Engineer: The target is the aspartate carbamoyltransferase regulatory chain.

Target sequence: MEKKKELTVSAIENGTVIDHIPADKVFQVVKILGLDRVSTPVYFGINVESKKYGTKGFIKASNKYFETEDVNKIALVAPTASIIEIKDFEVVNKQTVTIPDSIEHIVKCFNPNCVTNKEHDVPTKFTVIKDAQGNIKLHCHYCEKNTTQDKLEFI

Starting minibinder: RKYHIEFLIGPKNGKWKLEVSEFISLESVKRVYKLAKKYFGEYKDFIKQIEDALKELEKKEALQ

The predicted pose of the binder on its target:
């Protein structure tokens, strides 16, 4: 009897594994991290046999390590994800993502009249607001309008 | 046994490779196809691989 695996591909020597991504978010995470454009191999898998909430996917990116801005993008899309850094076939760091209280530079303001959309050199800045239902809105520092989760556009 | 769909993304000359494990439902591949078209519809060879997998699974279900 085979054991169930979270990861189905070989270990990577150096790089990052992003694990526990909701199955329906894996393609989005590949896209927002630009992993379709890197020069090194990227494996990703989706466990599509959903019983309910347990379907998950993963990304293995050889020779790639992610900056805080990338981690924050992952957190906004896939808050269940873990980021596992590997060097010489060993885990050297593991973190579970969390949605930060503020977001800078990585999300475009949806308001076309916002100064961040009219000025080349003004990066976006948002405060993250959670409502009573757990939904998330990004309150723009400049135009004071709220971007809902369904309208997020990553830079 | 249940099931990964796995992809390899290589350099621009590499091809996306779809691997589907032994037992996967038609509905699961349809879900993956919808998402793949949404985010990677410009990668025509990739989308065609998924479409071919859908056709094979539809044939198998029709023969049962």
């Amino acid at each position: 009897m085979e054991k169930k695996k979270e990861l189905t591909v070989s270990a990577i020597e150096n790089g990052t594994v992003i694990d526990h991504i909701p199955a329906d978010k894996v393609f989005q995470v590949v896209k927002i991290l630009g992993l379709d454009r890197v020069s090194t191999p990227v494996y990703f898998g989706i466990n599509v046999e959903s019983k309910k909430y347990g379907t998950k996917g993963f990304i293995k990116a050889s020779n790639k390590y992610f900056e805080t801005e990338d981690v924050n993008k992952i957190a906004l899309v896939a808050p269940t994800a873990s980021i596992i850094e590997i060097k010489d076939f060993e885990v050297v760091n593991k973190q579970t993502v969390t949605i930060p209280d503020s977001i800078e530079h990585i999300v475009k303001c949806f308001n076309p009249n916002c100064v961040t959309n009219k000025e080349h050199d003004v990066p976006t800045k948002f405060t993250v607001i959670k409502d009573a239902q757990g939904n998330i809105k990004l309150h723009c520092h400049y135009c004071e309008k709220n971007t809902t989760q369904d309208k997020l556009e990553f830079i | 046994r249940k099931y990964h769909i796995e992809f390899l993304i290589g350099p621009k000359n590499g091809k996306w490779k779809l691997e589907v494990s032994e037992f996967i439902s038609l509905e699961s591949v349809k879900r993956v196809y919808k998402l793949a078209k949404k985010y990677f519809g410009e990668y025509k060879d990739f989308i065609k691989q998924i479409e071919d997998a859908l056709k094979e699974l539809e044939k198998k279900e029709a023969l049962q």

Analyst: All structures and outcomes here are computed predictions, not laboratory measurements.

Engineer: What does E6L/I9L/F40Y do to the starting binder?

Analyst: Binder E6 hydrogen-bonds to target T8, I9 contacts target D36, V42 and F44, and F40 lies against target F27, V30, K31 and D36. The mutant ranks about level, so the starting design remains the template. L6 and L9 only graze the target, and position 9 loses its backbone bond to target V42. Y40 adds a hydrogen bond to the target's K31 backbone, so gains may offset losses.

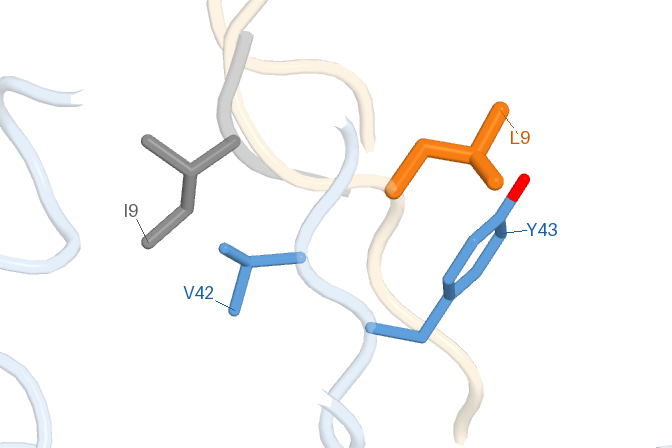
I9L near target V42 and Y43, with the old binder overlaid on the new pose, the old side chain gray, the new one orange and target residues blue. Each close-up shows one of several predicted models, with close polar atoms joined by dashes; the text follows the consensus of the predictions, so the two can differ.

Engineer: Binder W16 rests on target D36 and F44. How does W16Y fare?

Analyst: The ranking hardly moves, and W16 stays. Tyrosine hydrogen-bonds to the target's D36 backbone, perhaps compensating for the larger ring's lost packing.

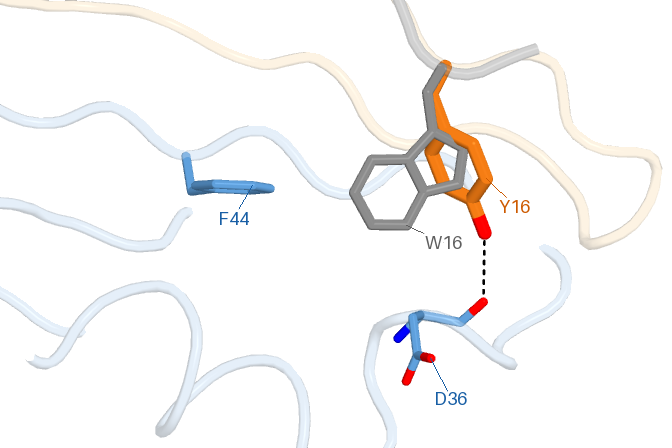
W16Y beside target D36 and F44.

Engineer: What about E6D/F40Y/F46A?

Analyst: Binder E6 bonds to target T8, while F40 and F46 both contact target F27. This mutant ranks far lower and is discarded, with no reliable pose predicted. Since F40Y is tolerated in another combination, removing the F46 ring or shortening E6 is the likelier cause, though neither is isolated.

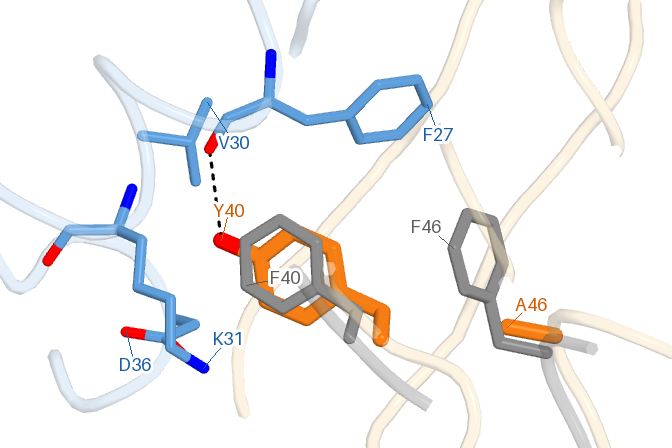
F40Y and F46A with target F27, V30, K31 and D36.

Engineer: And F7Y, in the binder's first strand?

Analyst: F7 touches target F27 and F44 and pairs with the latter's backbone. The mutant ranks alongside the template and is not kept. Tyrosine retains only the packing on target F44; the contacts don't explain why the losses cost so little.

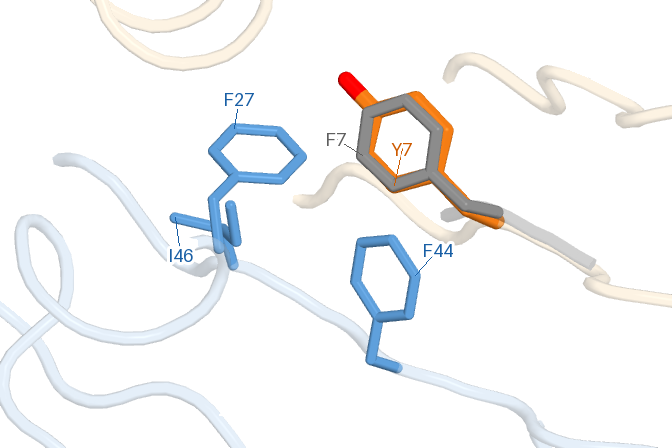
F7Y among target F27, F44 and I46.

Engineer: F40L replaces the first-helix ring that meets target F27, V30, K31 and D36. What happens?

Analyst: It ranks about the same, leaving the template unchanged. Leucine still reaches target F27 and D36, which suggests that a smaller hydrophobic group can serve here.

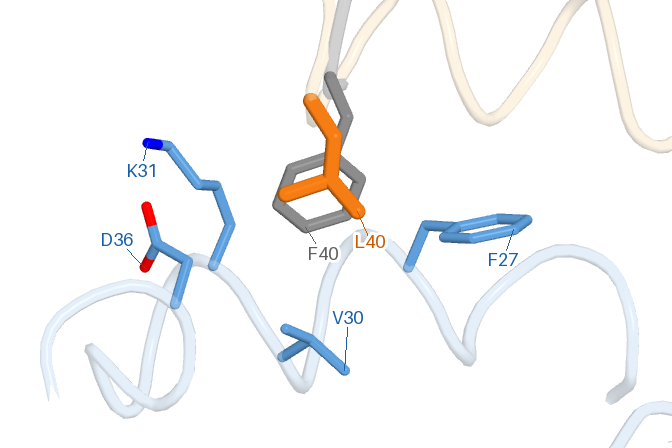
F40L facing target F27, V30, K31 and D36.

Engineer: How about E42M/Y43F/F46L?

Analyst: In the binder's loop, E42 sits near the like-charged target D36, and Y43 hydrogen-bonds to that aspartate. Binder F46 meets target F27. The mutant ranks lower and is dropped. Binder F43 keeps its packing but lacks the hydroxyl for the bond, M42 and L46 make no lasting target contact, and F40 loses target K31. Together these losses probably outweigh any relief of repulsion.

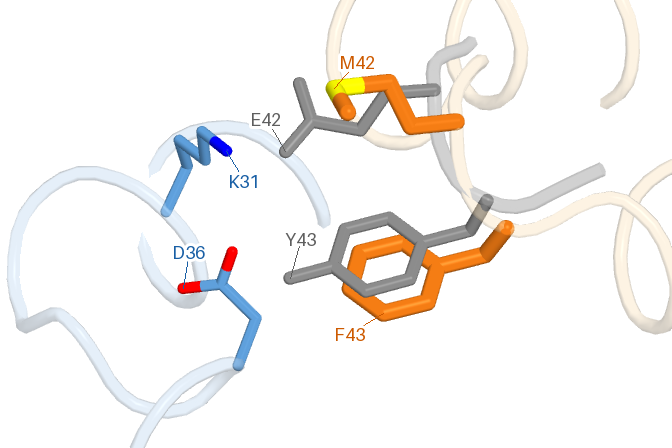
Y43F and E42M near target K31 and D36.

Engineer: Binder I5 pairs with the backbone of target I46. What comes of I5W?

Analyst: There is no real change in rank, so isoleucine stays. Tryptophan makes the same bond, as might be expected of a main-chain contact.

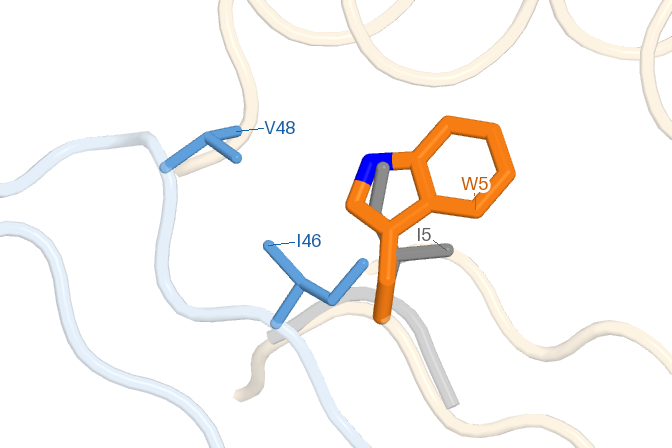
I5W alongside target I46 and V48.

Engineer: What does F40P do at the position facing target F27, V30, K31 and D36?

Analyst: It ranks far lower and is rejected. The binder cannot be placed with confidence. Proline lacks the amide hydrogen a helix uses, so backbone disruption is a plausible cause, particularly as leucine is tolerated.

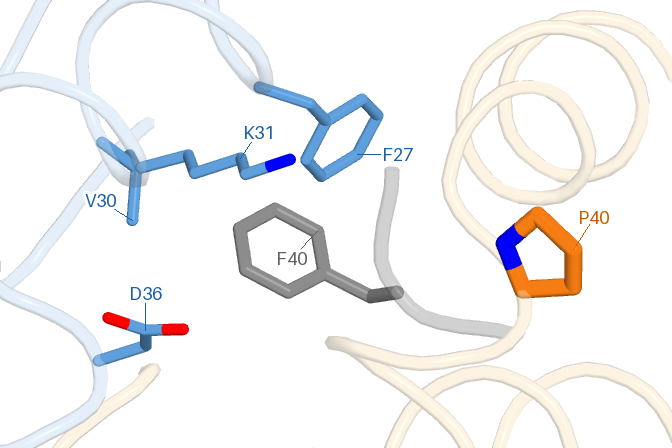
F40P with target F27, V30, K31 and D36.

Engineer: Binder H4, in the first strand, only brushes target E6, I46, N47 and F58. How does H4T do?

Analyst: This one ranks higher and becomes the template. Threonine merely grazes target I46 and N47, so contacts don't account for the gain. Its preference for strands may help.

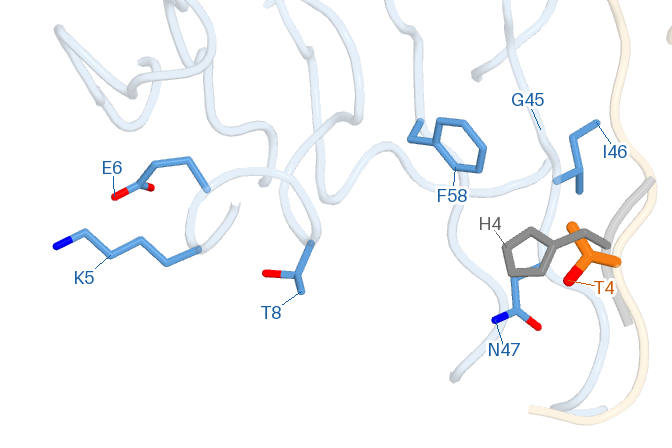
H4T near target E6, I46, N47 and F58.

Engineer: And R1N/T4M/L35D on that template?

Analyst: Binder R1 skims target E49, T4 skims target I46 and N47, and L35 lies on target D24 and F27. The mutant ranks higher, and all three mutations carry forward. M4 now nestles against target G45, I46, N47 and F58. N1 brushes target E6, D35 keeps target F27, and binder W16 loses target D36. Methionine's long, flexible side chain may supply the gain, but its share cannot be separated here.

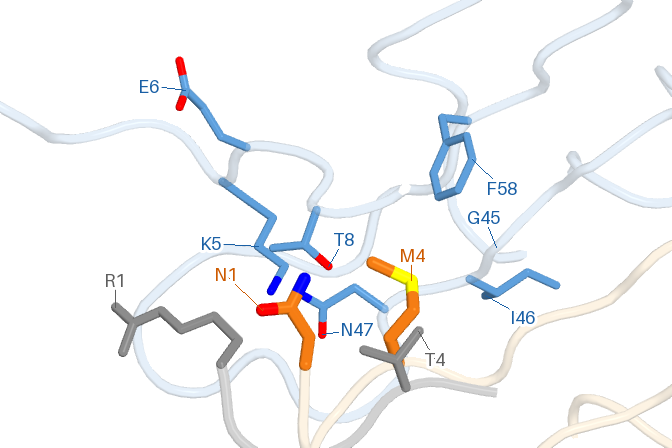
T4M and R1N with target E6, G45, I46, N47 and F58.

Engineer: Where does L8I/Y43H/F46V land?

Analyst: Binder L8 contacts target Y43, the binder's own Y43 bonds to target D36, and F46 touches target F27. The mutant ranks lower, so the template holds. Histidine preserves the hydrogen bond, but I8 scarcely reaches target Y43, V46 has no stable target contact, and binder I9 loses target D36. Weaker packing at positions 8 and 46 may be responsible, despite gains elsewhere, such as binder P11 against target P41.

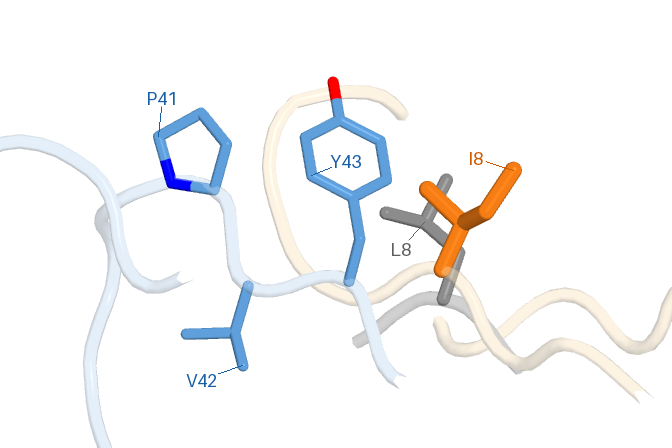
L8I beside target P41, V42 and Y43.

Engineer: Binder M4 lies against target G45, I46, N47 and F58. What about M4G?

Analyst: Glycine ranks lower, and methionine stays. G4 makes only glancing contacts, while binder Y3 loses its backbone bond to target V48 and I5 loses its packing there. The methionine side chain appears useful in this template, and glycine may also loosen the strand.

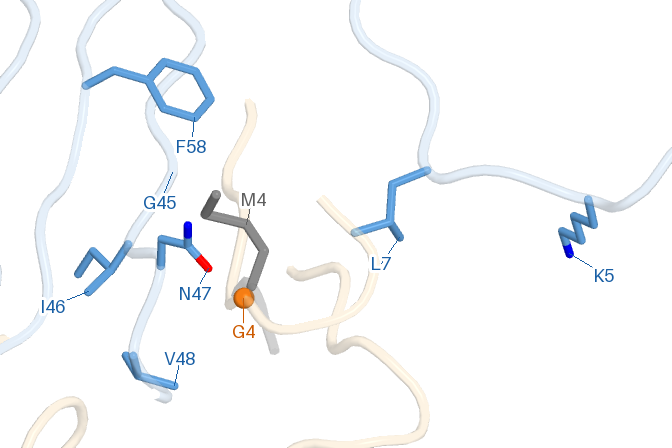
M4G among target G45, I46, N47, V48 and F58.

Engineer: Binder P11, farther along that strand, lightly touches target S39 and P41. What does P11L do?

Analyst: It ranks higher and is the new template. L11 rests on target D36 and forms a backbone hydrogen bond with target V42, plausibly because replacing proline frees an amide for strand pairing. The pose shifts, sliding the pairing by two residues: binder I9 now partners target F44, and F7 partners target I46. Binder I5 gains target L7 and F58, while M4 gives up its packing on target G45 and I46.

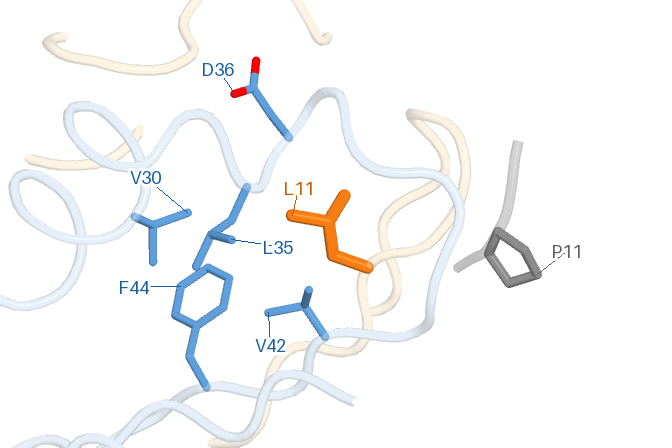
P11L near target D36, V42 and F44, with the old binder overlaid on the new pose.

Engineer: How does Y3K/L8K/Y43N compare?

Analyst: Binder Y3 contacts target N47 and E49, L8 now contacts target V9, and binder Y43 bonds to target D36. The combination ranks lower and is set aside. K8 bonds to the target's T8 backbone and lies along target T8, V9 and Y43, but K3 and N43 make no sustained contact. Losing the tyrosines probably costs more than K8 adds.

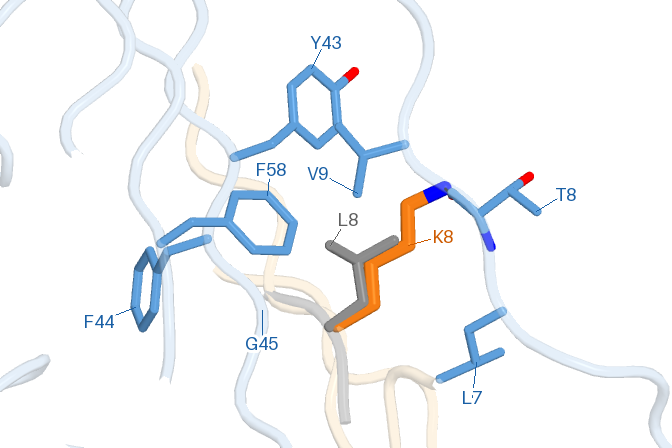
L8K with target T8, V9 and Y43.

Engineer: And L8E alone, replacing that leucine against target V9?

Analyst: It ranks lower, so leucine is retained. E8 meets target Y43, and the pose shifts toward the earlier arrangement: binder Y3 again pairs with target V48, while I5 leaves target L7 and F58. A carboxylate may suit the nonpolar target V9 too poorly to hold the newer alignment.

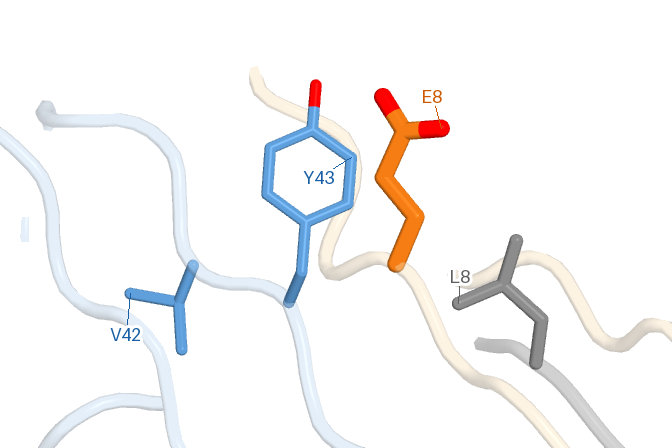
L8E beside target V42 and Y43, with the old binder overlaid on the new pose.

Engineer: What happens with I9D/G10S/E22S?

Analyst: Binder I9 packs and pairs with target F44, G10 grazes target V42 and Y43, and E22 lies against target K4 and K5. The mutant ranks far lower and is discarded. In a shifted pose, D9 only skims target T40, P41 and V42, neither serine holds a contact, and binder E6 and F7 lose their backbone bonds to target I46. A charge beside an aromatic ring may unsettle the strand, and removing an acid near lysines could contribute.

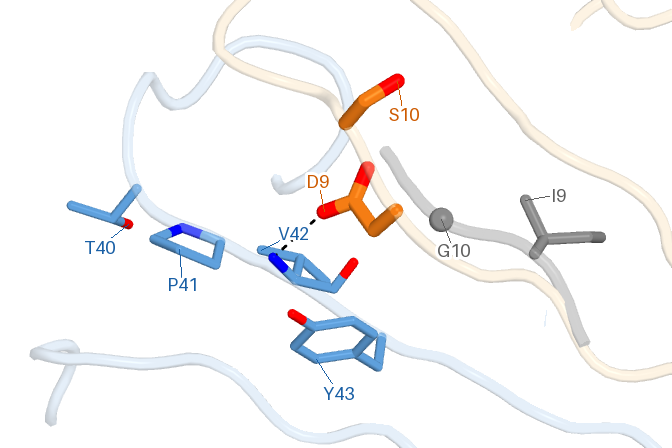
I9D and G10S near target T40, P41, V42 and Y43, with the old binder overlaid on the new pose.

Engineer: Binder D35, in the first helix, touches target F27. How does D35T fare?

Analyst: It ranks far lower, and aspartate stays. T35 contacts target D24 instead, and binder S28 gains target V48, but binder Y3, L8 and K12 lose target N47, V9 and P41, respectively. Threonine's branching next to the backbone, absent in both leucine and aspartate, might disturb the helix. The local contacts don't explain so large a drop.

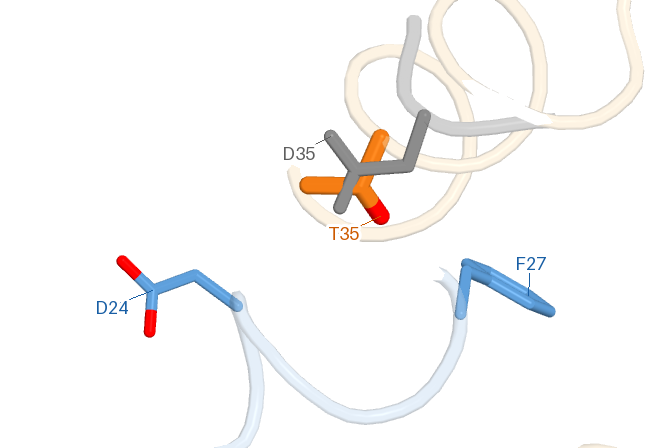
D35T with target D24 and F27.

Engineer: Which design is best overall?

Analyst: The one carrying R1N/H4M/P11L/L35D ranks far higher than the start and has a confidently predicted interface.

Its sequence: NKYMIEFLIGLKNGKWKLEVSEFISLESVKRVYKDAKKYFGEYKDFIKQIEDALKELEKKEALQ

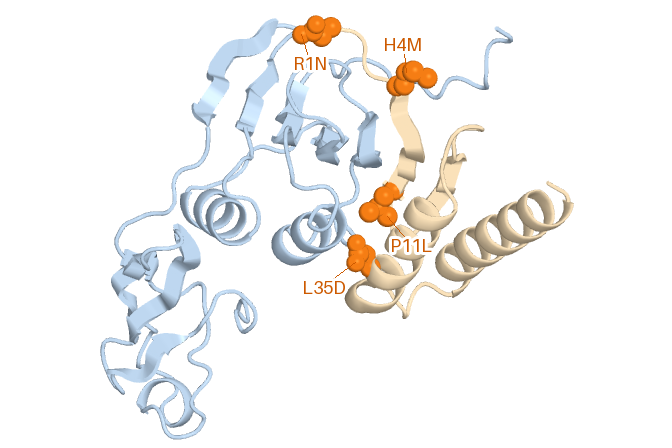
The whole final complex, with the target pale blue, the binder pale orange and side chains that differ from the start as orange spheres.

Engineer: What does this target want from a binder?

Analyst: The predictions favor a binder strand paired along target V42, F44, I46 and V48. Its preferred side chains are largely nonpolar: leucine rather than proline at 11, isoleucine at 9 against target F44, leucine at 8 against target V9, and isoleucine at 5 against target L7 and F58. Methionine beats glycine at 4, at least before the strand slides.

They also favor covering target F27 with binder V32, A36, Y39, F40 and F46, though leucine can serve at 40 in the starting design. Binder Y43 supplies a hydrogen bond to target D36, and aspartate is much preferred to threonine at 35.

The predictions argue against proline at 40 and glutamate at 8. Aspartate at 9, smaller residues at 46 and replacing binder Y43 also look unfavorable, although that evidence comes only from combined mutations.